Substitutions in a minibinder against a DUF6378 domain-containing protein

Target sequence: MKKLEALEAAMHAVEQRGENYGDVRENHQRIASLWSVVLGQDVTPEQVVLCMTCLKVARLMETPKHEDSWVDIAGYGACGAEIADG

Starting binder: MKIISFSEERRKRRLKKALELDEEMENMSVDEIIEFVEEMVRESDDPDDVLVVFFVATDQLTDMASEFSPEEFEQFLQNVTEFIKELRKKQ

This is the structural model for those sequences.
């Protein structure tokens, strides 16, 4: 997969999530609230995105040719940047 | 001679489990993932395994946004959360 193809795939995935889930901050805040209950500690929406990113990194350490994980990391980076901007 | 700490060995086991589940769930439909998680939560004696399954499923279902309404996703997360709370009260 070429680098521009990966970025294009990530843009498409981010657009799909925006159309189906609405505000990226609210969706990840919803997840963070539920994770906070499960873990018994405060979890932020930024931490949710970072944890999901870490899972994809771990996958790629075992399987470097798994293209969807590379695309997912790029998409999570974009989502994380928007969440942090507020 | 070095003894790998119990905490390091347990963390390594959880990571291996998470990677196996991530690969397995990649090929499942939304309904299959939900059924798989519910079965694992019901049958497992180990709260750590339940948490790993829940986190991996959350990641996979988030990637499948076009197949899952926000309300269905919210209800799934709430159902699993309530079940985990019940398991922890029995311990």
């Amino acid at each position: 997969m070429k680098k521009l193809e990966a970025l294009e795939a990530a843009m498409h995935a981010v657009e799909q999530r925006g159309e189906n889930y609405g505000d990226v901050r609210e969706n990840h805040q919803r997840i963070a609230s539920l994770w906070s209950v499960v873990l018994g500690q405060d979890v932020t929406p930024e931490q949710v995105v970072l944890c999901m990113t870490c899972l994809k990194v771990a996958r790629l350490m075992e399987t470097p040719k798994h293209e969807d994980s590379w695309v997912d990391i790029a998409g999570y980076g974009a989502c994380g940047a928007e969440i942090a901007d507020g | 001679m070095k003894i790998i700490s119990f905490s390091e060995e347990r963390r390594k086991r959880r990571l291996k489990k998470a990677l196996e589940l991530d690969e397995e769930m990649e090929n499942m439909s939304v309904d299959e993932i939900i059924e798989f998680v519910e079965e694992m939560v019901r049958e497992s004696d180990d709260p750590d395994d339940v948490l790993v399954v829940f986190f991996v499923a959350t990641d996979q279902l988030t990637d499948m946004a076009s197949e899952f309404s926000p309300e269905e996703f919210e209800q799934f997360l709430q159902n699993v959360t309530e079940f985990i709370k019940e398991l922890r009260k029995k311990q």

All structures and binding outcomes here were computed, and none was measured in an assay.

Round 1. D63→T + R88→Y was predicted to push binding upward, and this variant became the parent sequence. The starting binder had no reliable placement on the target. Now T63, in binder helix 3, grazed target R17, D72 and Y76, while Y88 in helix 4 made no lasting contact. Removing a negative charge near D72 may have helped, though the two effects could not be separated.

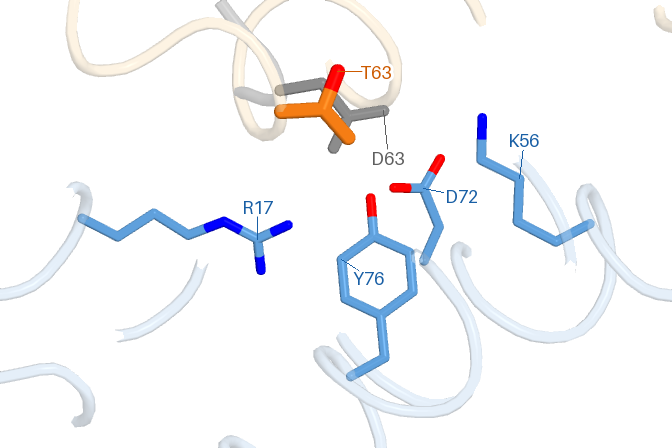
Binder D63→T with target R17, K56, D72 and Y76, showing the old side chain in gray, the new one in orange and target residues in blue. Each close-up shows one of several predicted models, with close polar atoms joined by dashes; the text follows the consensus of the predictions, so the two can differ.

Round 2. After L51→I + F68→I, the binder showed a large gain in predicted affinity, and both were kept. Position 51 in helix 3 lay against target V38 before and after. In the binder's loop, F68 had only brushed target Y21, whereas I68 formed a backbone hydrogen bond to it. Binder K85 also reached target V37. A better-seated loop may have contributed, but these small shifts hardly explained so large a gain.

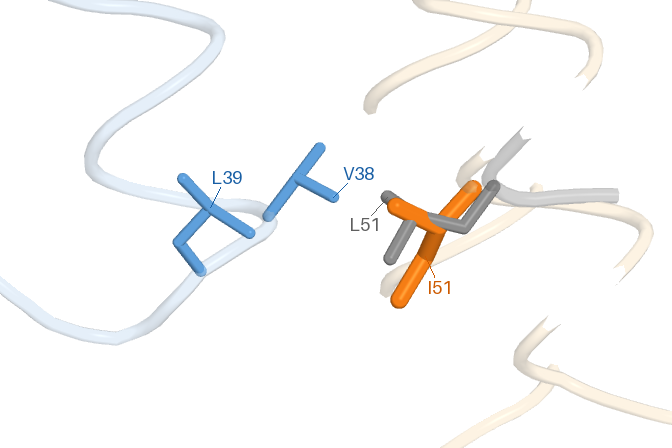
Binder L51→I with target V38 and L39.

Round 3. The modelled outcome of L15→Q + I68→T was a greatly destabilized complex, so the parent sequence stayed. Position 15 in helix 1 only skimmed target A58 either way. T68 lost the backbone bond to target Y21, and although binder L61 gained one, binder P70 and T81 came off target Y21 and V38. Both substitutions made a hydrophobic side chain polar, which could have loosened the loop or the binder's own fold.

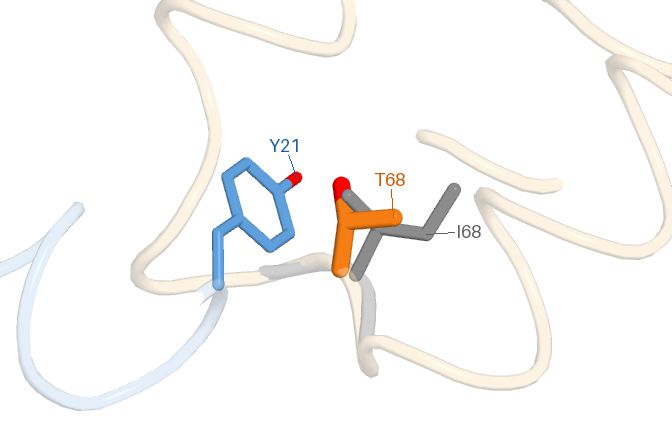
Binder I68→T with target Y21.

Round 4. The T62→N + Y88→L variant was judged an improved binder in the prediction and was carried forward. T62 in helix 3 had rested on target R17 and M52. N62, whose amide can both donate and accept, instead hydrogen-bonded to target N27, H28 and Y76. That seemed the likelier cause, since position 88 remained barely in reach of target V38. The backbone bond to target Y21 passed from binder I68 to L61, so the I68 bond was evidently dispensable.

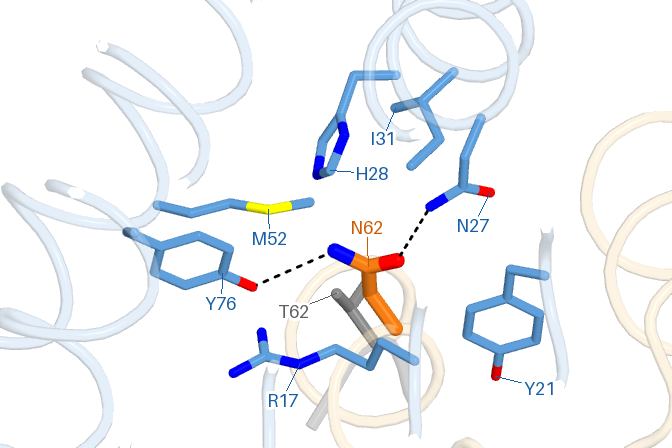
Binder T62→N with target residues including N27, H28 and Y76.

Round 5. By the model's reckoning, E26→D + P70→K bound more strongly than the parent sequence, which it replaced. In helix 1, the shorter D26 preserved the salt bridge to target R59 and the hydrogen bond to H66. In helix 4, K70 settled on target Y21, which proline had only grazed. This put a positive charge near target R30, but binder E74 gained a salt bridge to that arginine, perhaps offsetting the repulsion.

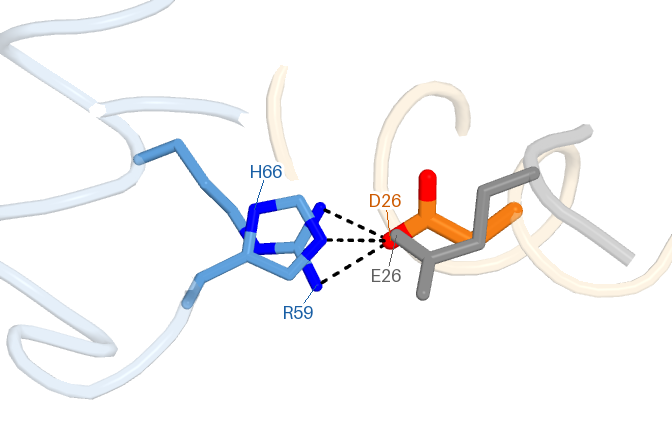
Binder E26→D with target R59 and H66.

Round 6. A18→S + E35→D left predicted binding essentially where it was and was not adopted. S18 in helix 1 lost alanine's faint touch on target L55, and position 35 in helix 2 had no stable target contact with either acid. Both probably lay too far outside the interface to matter much.

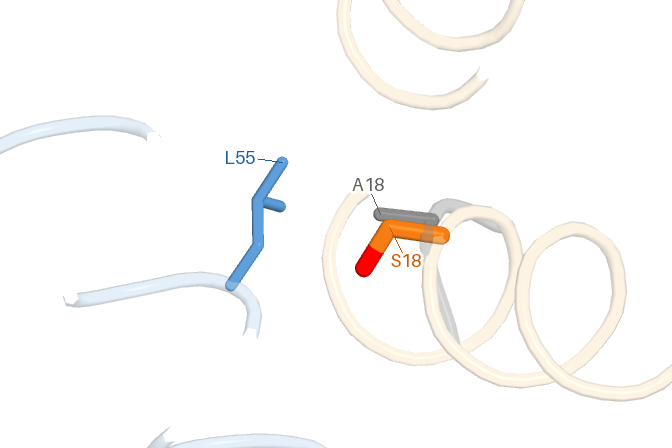
Binder A18→S with target L55.

Round 7. After E23→K + F55→I + F83→L, computed affinity rose over the parent sequence, and all three were retained. K23 in helix 1 still leaned on target R59 and added a salt bridge to E62, an acid that glutamate would tend to repel. In helix 3, F55 had covered target W35, C51, M52 and L55, while the smaller I55 kept only W35. Position 83 made no persistent target contact. The charge reversal was a plausible contributor but was not tested alone.

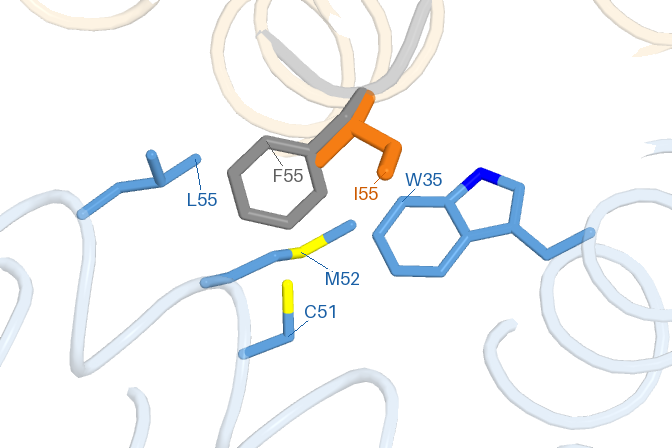
Binder F55→I with target W35, C51, M52 and L55.

Round 8. K23→Q + D26→I + F54→L destabilized the modelled complex and was dropped. Q23 gave up the salt bridge to target E62. I26 still met target R59 but could neither pair with its charge nor hydrogen-bond to H66. In helix 3, L54 held target V38 but lost the aromatic ring's contact with W35. Any of these losses could have contributed.

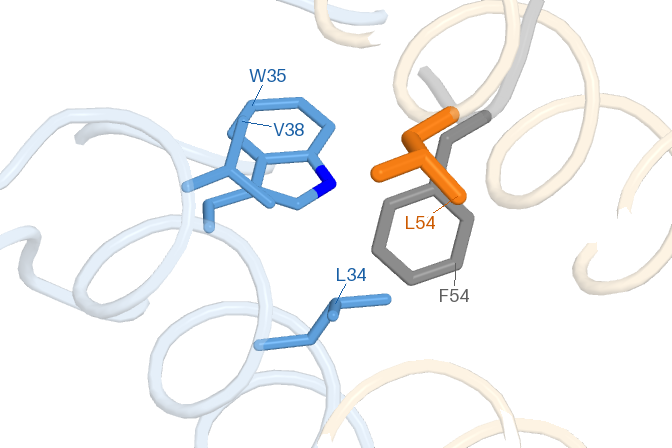
Binder F54→L with target L34, W35 and V38.

Round 9. For K23→A + F54→Y + L88→F, the predicted verdict was a roughly equivalent binder, and the parent sequence stood. Y54 covered target W35 and V38 as phenylalanine had, and F88 stayed at the fringe of V38. A23 lost the bridge to target E62 with no evident net cost. This suggested that the setback in round 8 owed more to the acid at 26 or the ring at 54.

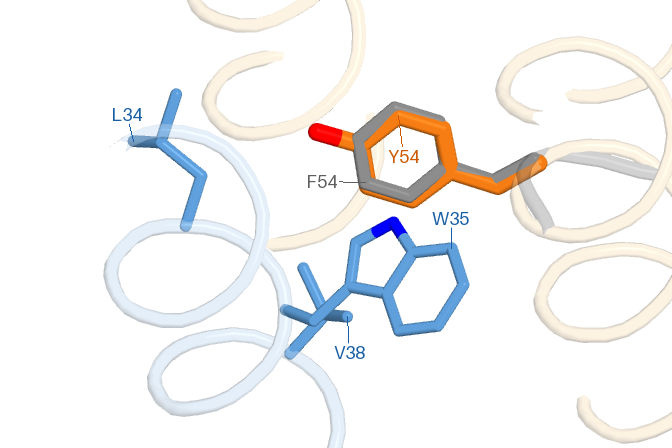
Binder F54→Y with target L34, W35 and V38.

Round 10. In the model, L19→I + N62→D bound about as well as the parent sequence and was set aside. I19 in helix 1 kept target A58 and E62 but left R59. D62 retained hydrogen bonds to target N27 and H28, though not Y76. A carboxylate of similar size seemed able to do most of the amide's work.

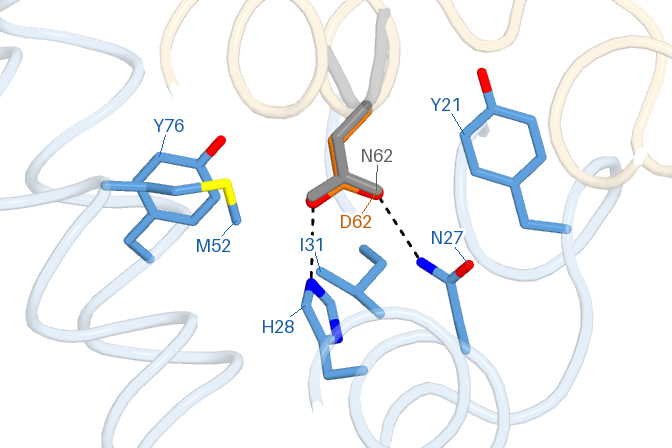
Binder N62→D with target residues including N27, H28 and Y76.

Round 11. T58→Y + L88→I pushed predicted binding downward and was discarded. T58 in helix 3 had fitted against target I31, W35 and M52. The much larger Y58 left W35, reached V48 and hydrogen-bonded to target N27 and H28, while binder N62 lost its bonds to those same residues. I88 came to rest on target V37. The tyrosine appeared to displace a useful partner, so its new contacts may have been a poor trade.

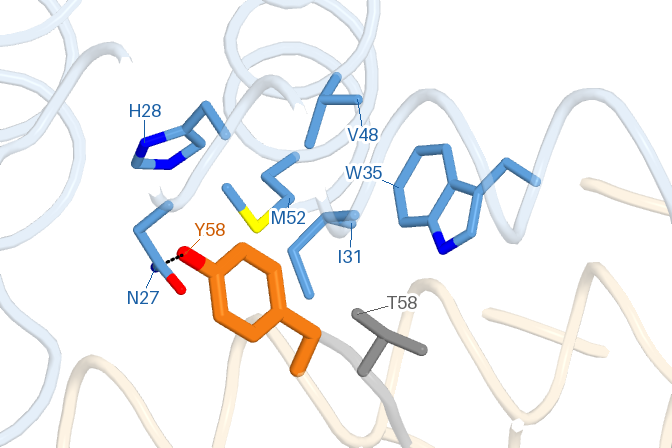
Binder T58→Y with target N27, H28, I31, W35, V48 and M52.

Round 12. After S66→N + K85→W, expected affinity was about level with the parent sequence, which was retained. Loop residue N66 turned a glancing contact into a hydrogen bond with target Q16, and W85 in helix 4 lay on target V37 as lysine had. An edge hydrogen bond may gain little over bonding to water, and the larger ring found no new partner.

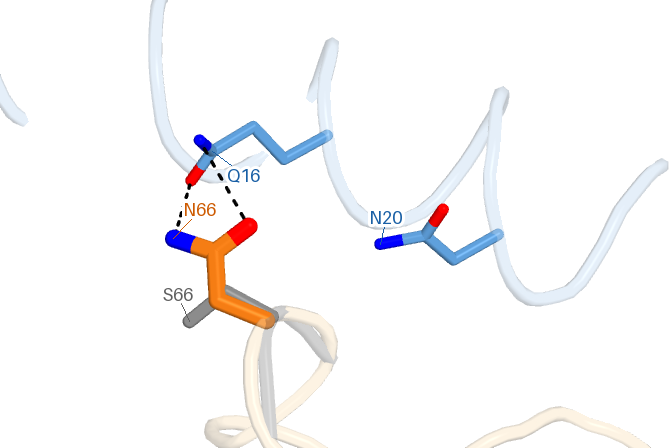
Binder S66→N with target Q16 and N20.

Round 13. L19→Q + D59→E left the stability of the computed complex about unchanged and was not kept. Q19 exchanged packing on target R59 and E62 for a hydrogen bond to the backbone of A58. E59 in helix 3 preserved the salt bridge to target K56 and the hydrogen bond to Y76, but its extra length brought it near the like charge of D72. Binder N62 also lost its bond to Y76. Gains and losses may have cancelled.

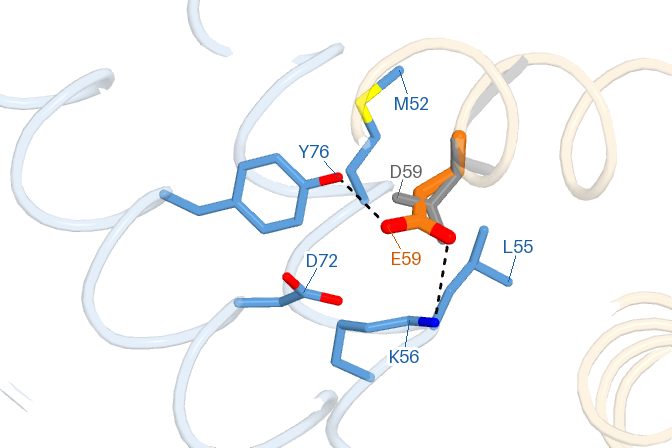
Binder D59→E with target M52, L55, K56, D72 and Y76.

Round 14. The prediction for N62→Y + T63→M was an impaired binder, so neither went forward. Y62 pressed against target R17, Y21, H28 and Y76 but made none of asparagine's hydrogen bonds. M63 added target R17 to threonine's contacts with D72 and Y76. As in round 11, extra bulk apparently failed to compensate for the lost bonds at position 62.

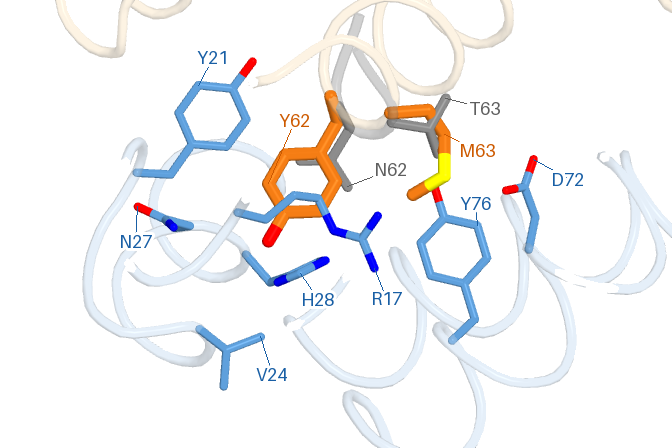
Binder N62→Y + T63→M with target residues including R17, Y21, N27, H28, D72 and Y76.

Round 15. By the model's reckoning, L19→M + A65→S was about as good a binder as the parent sequence, which stayed in place. M19 added target L55 to leucine's contacts. Loop residue S65 matched alanine, lying against target R17 and Y21 with a backbone hydrogen bond to N20. That bond did not use the side chain, which may explain the tolerance.

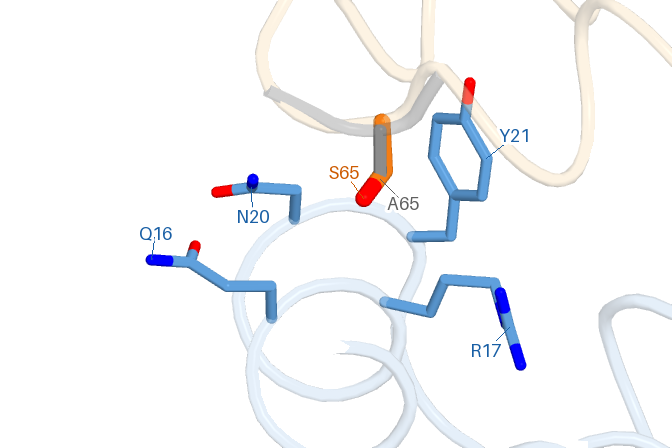
Binder A65→S with target Q16, R17, N20 and Y21.

Round 16. I68→L + E74→A moved predicted binding essentially nowhere and was not taken up. L68 touched target Y21 more lightly, and A74 lost the salt bridge to target R30. Binder L77 gained contacts with target R30 and I31, possibly making up the difference.

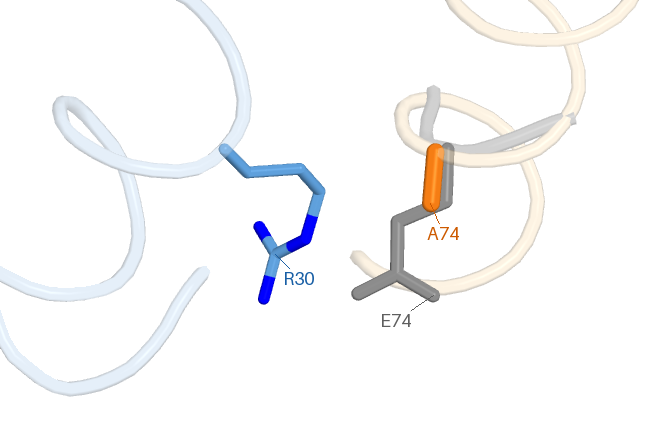
Binder E74→A with target R30.

The best design overall came from round 7. It was predicted to bind far better than the starting binder, with a confidently modelled interface. It carried E23→K + E26→D + L51→I + F55→I + T62→N + D63→T + F68→I + P70→K + F83→L + R88→L.

Final binder: MKIISFSEERRKRRLKKALELDKEMDNMSVDEIIEFVEEMVRESDDPDDVIVVFIVATDQLNTMASEISKEEFEQFLQNVTELIKELLKKQ

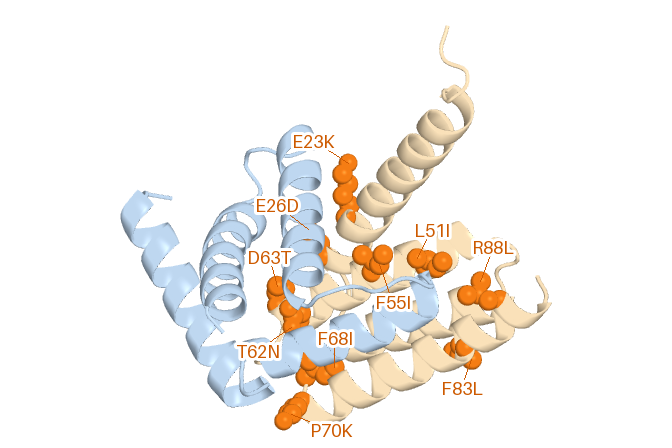
The whole final complex, with the target in pale blue, the binder in pale orange and side chains that differ from the start as orange spheres.

Because substitutions were always made together, the preferences at single positions remained inferences. At the centre of the interface, the predictions favored a compact hydrogen-bonding residue, asparagine or aspartate, at binder position 62 facing target N27 and H28, with a small neighbour such as threonine at 58. Target W35 and V38 suited an aromatic ring at binder 54, with isoleucine beside it at 55. Binder L77, T81 and I84 covered the rest of the nonpolar strip formed by target L34, V37 and V38. Target Y21 was enclosed by binder A65, I68, K70 and F73, and either isoleucine or leucine served at 68.

The favored designs also had acids at binder 22 and 26 for target R59, and at binder 59 for target K56. The salt bridges from binder 23 and 74 looked optional, and positions 19, 66 and 85 tolerated change. The predictions argued against tyrosine at 58 or 62, against making 15 and 68 polar together, and against removing both the acid at 26 and the ring at 54.